The target is a rhodanese domain-containing protein from Eubacterium, and the sequence used here may be one domain of it.

Target sequence: MSRELKNIEPDELEALLEKNDGNTVLLDIRDKMEIHNEFEDQECVVNIPLKLLPSQLEMLTPFKDKTIVLVCRSGMRASRAQKLLEQEGFTDLRVLRGGVTFWEKYKNS

The binder is a nanobody (VHH) that starts as: QVQLQESGGGLVQAGGSLRLSCAAAGRSVSSYAMGWFRQAPGKEREFVGTMSRLGGYTYYADSVKGRFIISRDNAKNTVYLQMNSLKPEDTAVYYCAAGLRWTADEDLYGYWGQGTQVTVSS

This is the structural model for those sequences.
Amino acid sequence: MSRELKNIEPDELEALLEKNDGNTVLLDIRDKMEIHNEFEDQECVVNIPLKLLPSQLEMLTPFKDKTIVLVCRSGMRASRAQKLLEQEGFTDLRVLRGGVTFWEKYKNS
Amino acid sequence: QVQLQESGGGLVQAGGSLRLSCAAAGRSVSSYAMGWFRQAPGKEREFVGTMSRLGGYTYYADSVKGRFIISRDNAKNTVYLQMNSLKPEDTAVYYCAAGLRWTADEDLYGYWGQGTQVTVSS
Repeated sequence: MSRELKNIEPDELEALLEKNDGNTVLLDIRDKMEIHNEFEDQECVVNIPLKLLPSQLEMLTPFKDKTIVLVCRSGMRASRAQKLLEQEGFTDLRVLRGGVTFWEKYKNS
Repeated sequence: QVQLQESGGGLVQAGGSLRLSCAAAGRSVSSYAMGWFRQAPGKEREFVGTMSRLGGYTYYADSVKGRFIISRDNAKNTVYLQMNSLKPEDTAVYYCAAGLRWTADEDLYGYWGQGTQVTVSS
């Protein structure tokens, strides 16, 4: 049975990133045309477009025991990625609420 | 804007080794994830390997795992591809590429070198 989706608010994500303990990975599932300079201060921002995620799962193997924060434009695609990764044994998956849109609004406030 | 130039290609016998260099100008390689790709005659360009911006993460295509190693030297503004145990099927033009994201997806690399030819003979 799929677990309920877990979200993370922008301020909660900022707090996790400030820990800088290597335990948080950002997985951006957007396509090329959607990507801008978001998160450019972070080393581990992995970008796998949602449609390629099933074929590129091996790239995420080092992060199975970490917190993976799923990022898309507004949050809807992230739910599909979360379900796929849960089935593949990833256990700490969180969806950035409102996606990049809310994150940028939060960072600019 | 970063400009990339590969060098170090050439002819090598199977089982041999070669180190490719990717020299950058205009911007520091430390601002980018760095990828290596290759294209054999008549084939689509394929992913070889990638290294994250600070070098903490690497990922390689299955066909080269254990034989190829990406490294970077920020003081020389250069990224390297060490190729060991070369096989004739490694014959290709090798390209380095720079992007803002650690990824195997060539579409997300915005800056590319001109390529260097590697030929592995039996």

The site centres on the target's strand residues V45, V46 and N47. Around them the target offers nonpolar side chains (I35, C44, M59, F63), acids (D28, E43, E58) and bases (R30, K32). The nanobody meets this surface mainly through its CDR2 and CDR3 loops.

Residues are numbered sequentially along each chain rather than by an antibody scheme, and every substitution is in the binder. All structures and binding outcomes here come from computational prediction rather than measurement. Each mutant is made from the running best, initially the starting design, and compared with it.

## Mutant 1: R101K and D107G

As for R101K with D107G, the binder is predicted to end up binding far worse. In CDR3, R101 forms salt bridges with target D28 and E38, hydrogen-bonds to the E38 backbone and lies against target I35, V45 and N47. Binder D107 rests on target K32. Lysine keeps the charge but lacks arginine's flat guanidinium group, while glycine removes a side chain altogether. The mutant cannot be placed reliably on the target, so its new contacts are unknown.

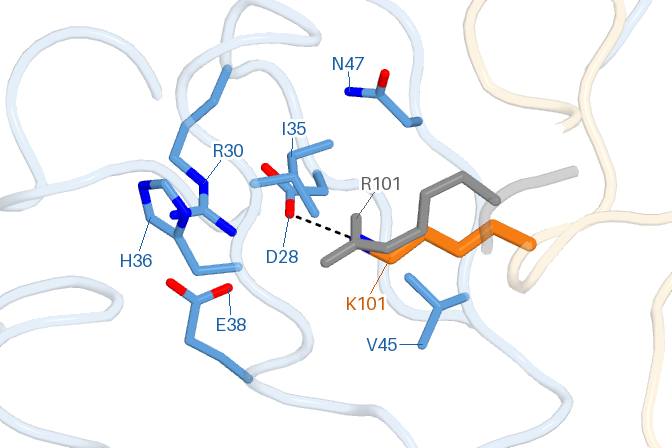
Binder substitution R101K near target D28, I35, E38, V45 and N47, with the old side chain gray, the new one orange and target residues blue. Here and below, any dashes link polar atoms that lie close in one sampled model; some don't hold up in repeat predictions, and the text doesn't count them.

## Mutant 2: Y57T and Y59R

With Y57T and Y59R in place, the binder is expected to underperform the running best by a wide margin. In CDR2, Y57 covers target C44 and F63, and Y59 lies against target E58 and M59. No dependable complex emerges for the mutant. Removing both rings from a largely nonpolar patch may cost more than an arginine could recover near target E58.

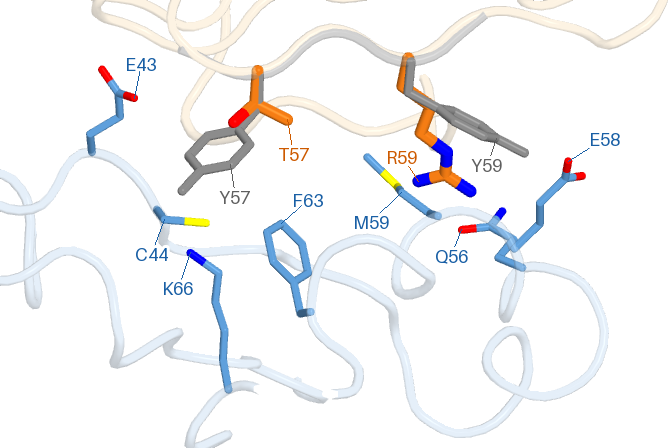
Y57T and Y59R, overlaid on the earlier pose, near target C44, E58, M59 and F63.

## Mutant 3: T50Y and L108P

For the modelled complex, T50Y with L108P is a strongly affinity-reducing change. Binder T50 only grazes target M59, whereas binder L108 sits against target K32 and N47. The mutant's position on the target is uncertain. Tyrosine may crowd the space around position 50, or proline may distort CDR3.

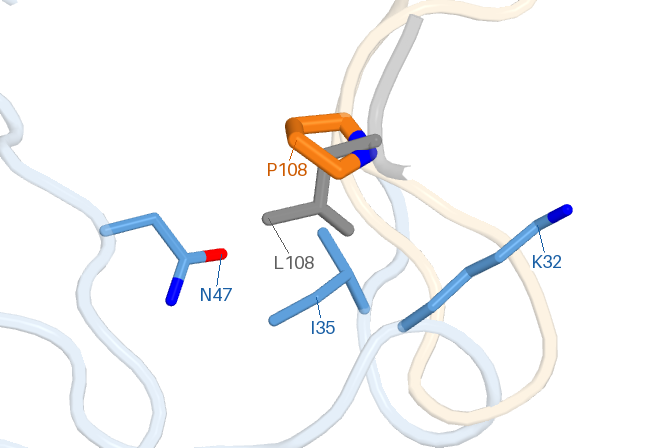
L108P, overlaid on the earlier pose, near target K32, I35 and N47.

## Mutant 4: R101K

Where R101K is made alone, predicted affinity falls steeply, again without a reliable binding arrangement. This substitution is therefore damaging even without D107G. A positive charge near target D28 is evidently insufficient, and the position may favor a broad, flat group that can also lie against target I35 and V45.

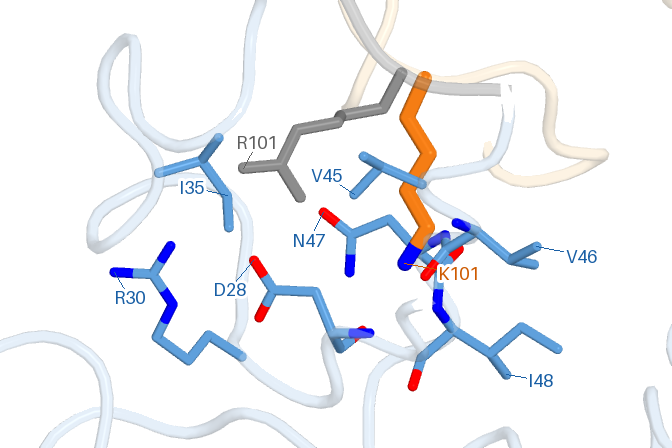
R101K, overlaid on the earlier pose, near target D28, R30, I35, V45 and N47.

## Mutant 5: R53H and T103L

The computed consequence of R53H with T103L is greatly weakened binding. Binder R53 skims the target loop from E40 to E43, and binder T103 hydrogen-bonds to the backbone of target N47. Leucine has no hydroxyl for such a bond, which is one plausible cost. With no trustworthy structure and both positions changed, the cause stays open.

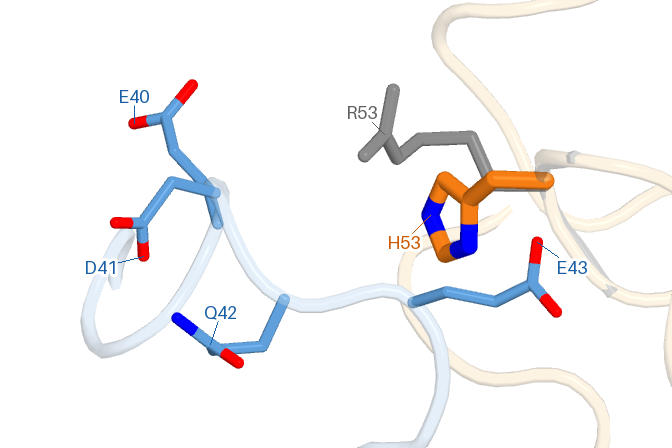
R53H, overlaid on the earlier pose, beside target E40, D41, Q42 and E43.

## Mutant 6: A104R

As for A104R, the binder ends up with far worse predicted binding. Binder A104 makes only glancing contact with target Q56 and M59, and the mutant finds no convincing fit. A long, charged side chain may be hard to accommodate where a methyl group sat.

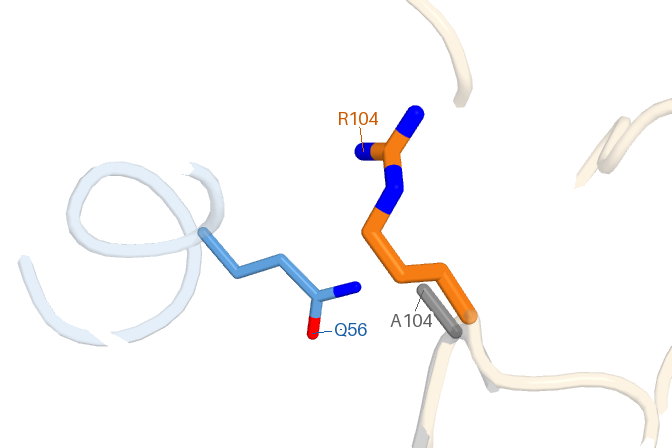
A104R, overlaid on the earlier pose, beside target Q56.

## Mutant 7: L54I and W102Y

With L54I and W102Y in place, the binder is predicted to fall far short of the running best. Binder L54 touches target E43 and hydrogen-bonds to it through the backbone. Binder W102 lies on target V46, M59 and F63, pairing its backbone with that of target N47. Both substitutions look conservative, yet no well-defined complex results, and the old contacts do not explain why.

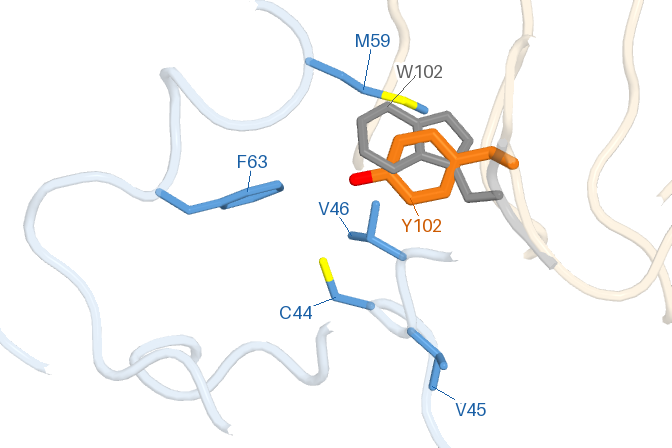
W102Y, overlaid on the earlier pose, near target V46, M59 and F63.

## Mutant 8: L100K and W102Y

For the modelled complex, L100K with W102Y is a roughly affinity-neutral change. Binder L100 only brushes target N37, while K100 reaches target E40 and forms a salt bridge. Y102 retains tryptophan's contacts and adds a backbone hydrogen bond with target V45. Tyrosine can thus serve at 102, at least in this pairing, but the new bonds bring no net gain. The starting design remains the running best.

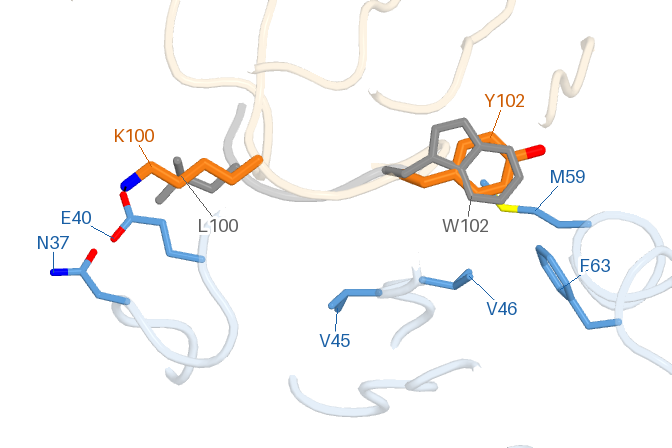
W102Y and L100K near target N37, E40, V46, M59 and F63.

## Mutant 9: S52N

Where S52N is made, the binder's computed affinity drops sharply. Binder S52 sits against target E43, and the asparagine mutant has no reliable placement. A polar amide may suit this spot poorly, although the contacts cannot establish that.

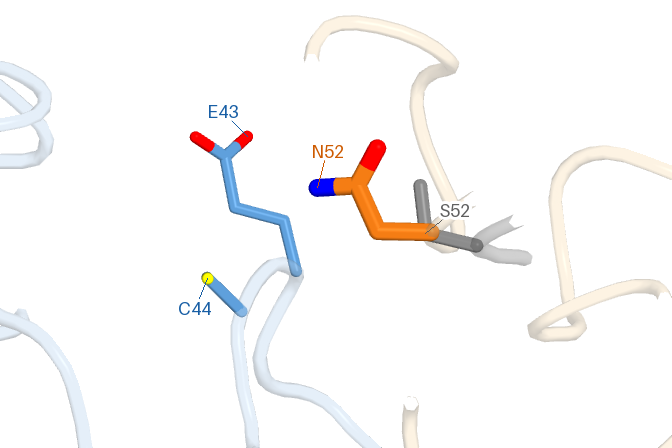
S52N beside target E43 and C44.

## Mutant 10: S52F and R101Y

The predicted consequence of S52F with R101Y is strengthened binding, and this mutant becomes the running best. F52 trades serine's contact with target E43 for the nonpolar target residues C44 and F63. Y101 gives up arginine's salt bridges but hydrogen-bonds to target D28 and still lies against target I35, V45 and N47. It also removes a positive charge from beside target R30.

Elsewhere, binder Y57 shifts from target C44 to P62, and binder R53 and D105 gain contact with target E43 and K32 respectively. Binder L54 loses its backbone hydrogen bond. Better nonpolar burial and less repulsion could both contribute, so neither substitution takes sole credit.

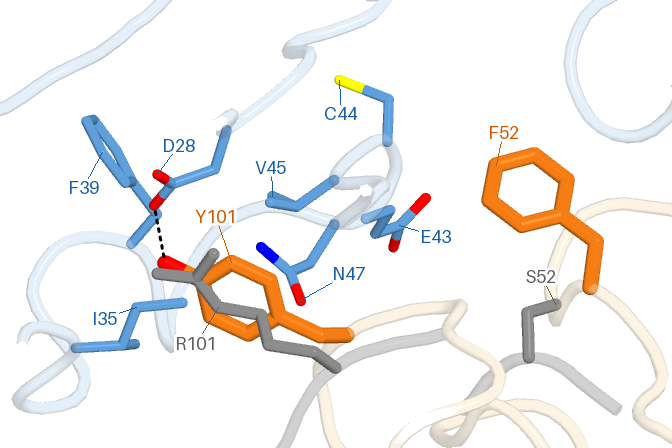
R101Y and S52F near target D28, I35, E43, C44, V45 and N47.

## Mutant 11: L100N and W102Y

As for L100N with W102Y, the binder is expected to bind better, and both substitutions are carried forward. Binder L100, which now rests on target E40, gives way to an asparagine that hydrogen-bonds to the backbone of target F39. Y102 preserves the backbone pairing with target V45 and N47 and the contacts with target V46, M59 and F63. Neighboring Y101 also reaches target V46. The smaller ring may let CDR3 settle, or asparagine may better suit the polar loop, but their effects cannot be separated.

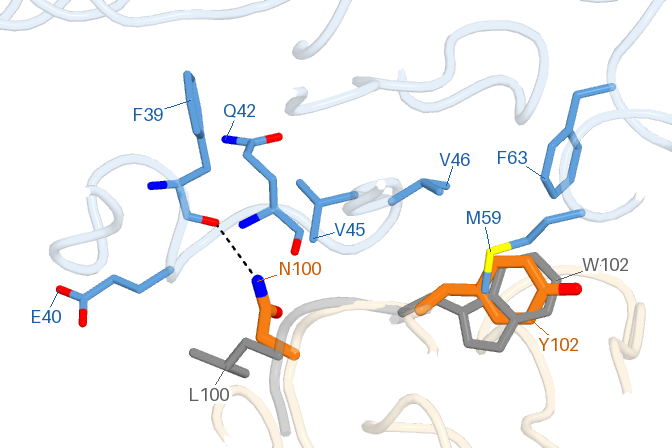
W102Y and L100N near target F39, E40, V46, M59 and F63.

## Mutant 12: Y101T

With Y101T in place, the binder is predicted to underperform the running best severely. Threonine still touches target V45, V46 and N47 but no longer reaches target D28 or I35. Binder N100 also loses its hydrogen bond, and binder L54 loses contact with target C44. This single substitution suggests that position 101 needs enough length to span from the central strand to target D28 and I35.

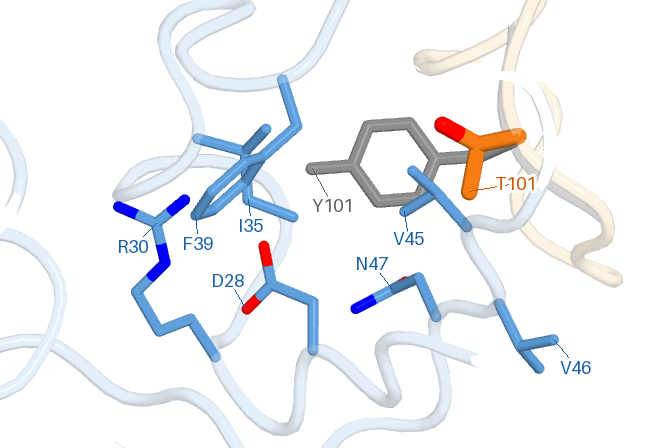
Y101T near target D28, I35, V45, V46 and N47.

## Mutant 13: Y101R and D107K

For the modelled complex, Y101R with D107K is an affinity-reducing change. R101 recovers its salt bridge to target D28 but again sits near target R30. K107 still touches target K32, without the salt bridge that D107 makes in the running best. The binder's N100 hydrogen bond and L54 contact with target C44 also disappear. Adding positive charge near basic target residues is a plausible cost at either position.

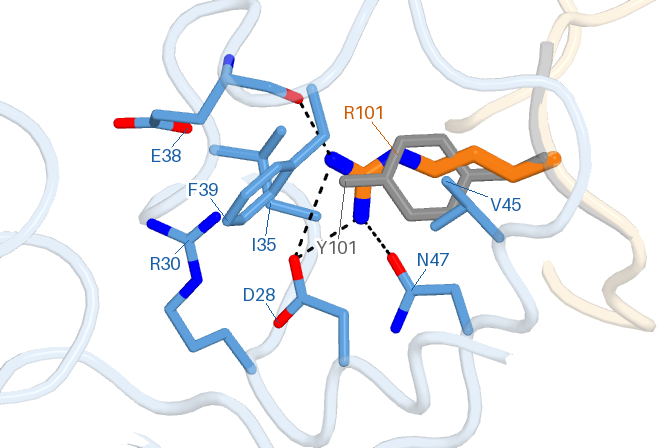
Y101R near target D28, R30, I35 and E38.

## Mutant 14: Y102L and A104L

Where Y102L and A104L are made, predicted affinity declines. L102 keeps tyrosine's contact partners, L104 presses on target Q56 and M59, and binder D105 gains a salt bridge with target K32. However, binder N100 and T103 lose their hydrogen bonds to the target backbone, and binder L54 leaves target E43. Either the missing ring or the extra bulk at 104 may alter how the loops sit.

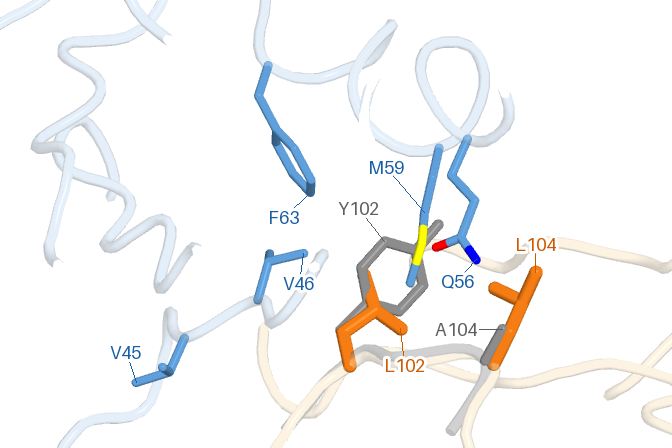
Y102L and A104L near target V46, Q56, M59 and F63.

## Mutant 15: Y101P and A104Q

The computed consequence of Y101P with A104Q is much weaker binding. P101 touches target V45 and N47 but abandons target D28, I35 and V46, while Q104 makes fuller contact with target Q56 and M59. The lost reach resembles Y101T, although the larger residue at 104 may contribute too.

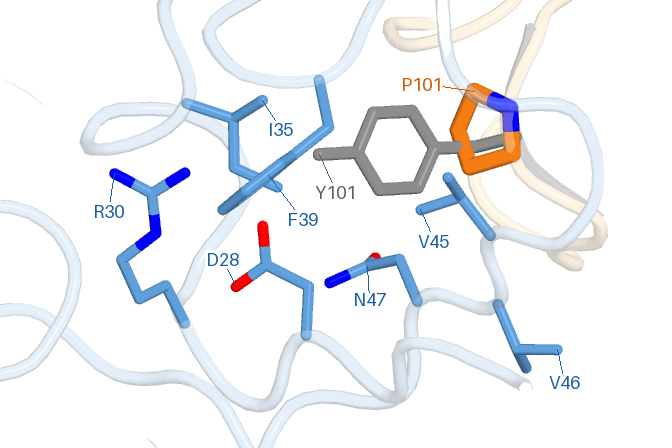
Y101P near target D28, I35, V45, V46 and N47.

## Mutant 16: A33D

As for A33D, the binder ends up with better predicted binding, and the substitution is kept. In CDR1, A33 has no consistent target contact, and D33 only grazes target V45. Binder N100 loses its hydrogen bond to target F39, while binder Y101 loses its hydrogen bond to target D28 and its contact with target V46. The contacts do not explain the gain, but they suggest that those hydrogen bonds are dispensable.

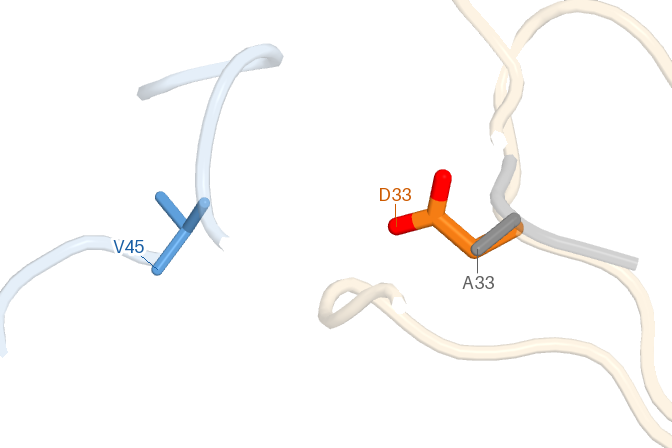
A33D beside target V45.

## What the target asks of a binder

The overall best is mutant 16, which carries A33D, S52F, L100N, R101Y and W102Y. It is predicted to bind far better than the starting design, with a confidently modelled interface.

Final sequence: QVQLQESGGGLVQAGGSLRLSCAAAGRSVSSYDMGWFRQAPGKEREFVGTMFRLGGYTYYADSVKGRFIISRDNAKNTVYLQMNSLKPEDTAVYYCAAGNYYTADEDLYGYWGQGTQVTVSS

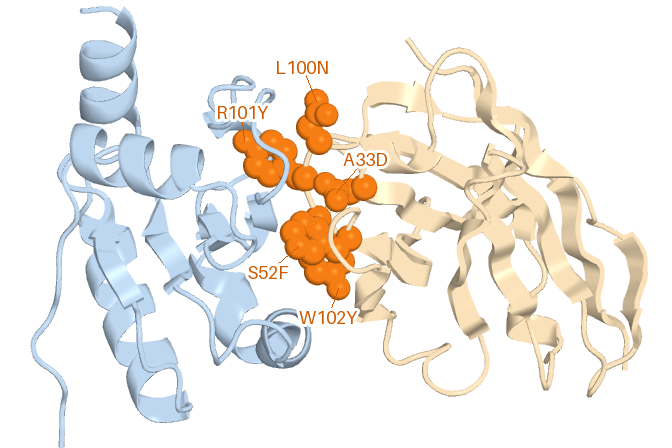
The whole final complex, with the target pale blue, the binder pale orange and the side chains that differ from the start as orange spheres.

The predictions favor a CDR3 that pairs with the target's strand, using the backbone of binder 102 against target V45 and N47, supported by hydrogen bonds from binder T103. Position 101 does best with a large, flat, neutral side chain that reaches target D28 and I35. At 102, an aromatic ring suits the patch of target V46, M59 and F63. In CDR2, aromatic F52, Y57 and Y59 extend that coverage across target C44, M59, P62 and F63.

Around this core, binder K65 and D107 form salt bridges with target E58 and K32 respectively. Aspartate is favored at binder 33 for reasons that remain unclear, while the support for F52, N100 and Y102 comes only from paired substitutions.

The predictions argue most directly against lysine or threonine at binder 101, asparagine at 52 and arginine at 104. More tentatively, they favor keeping 104 small, retaining the CDR2 tyrosines and avoiding positive charge beside target R30 and K32.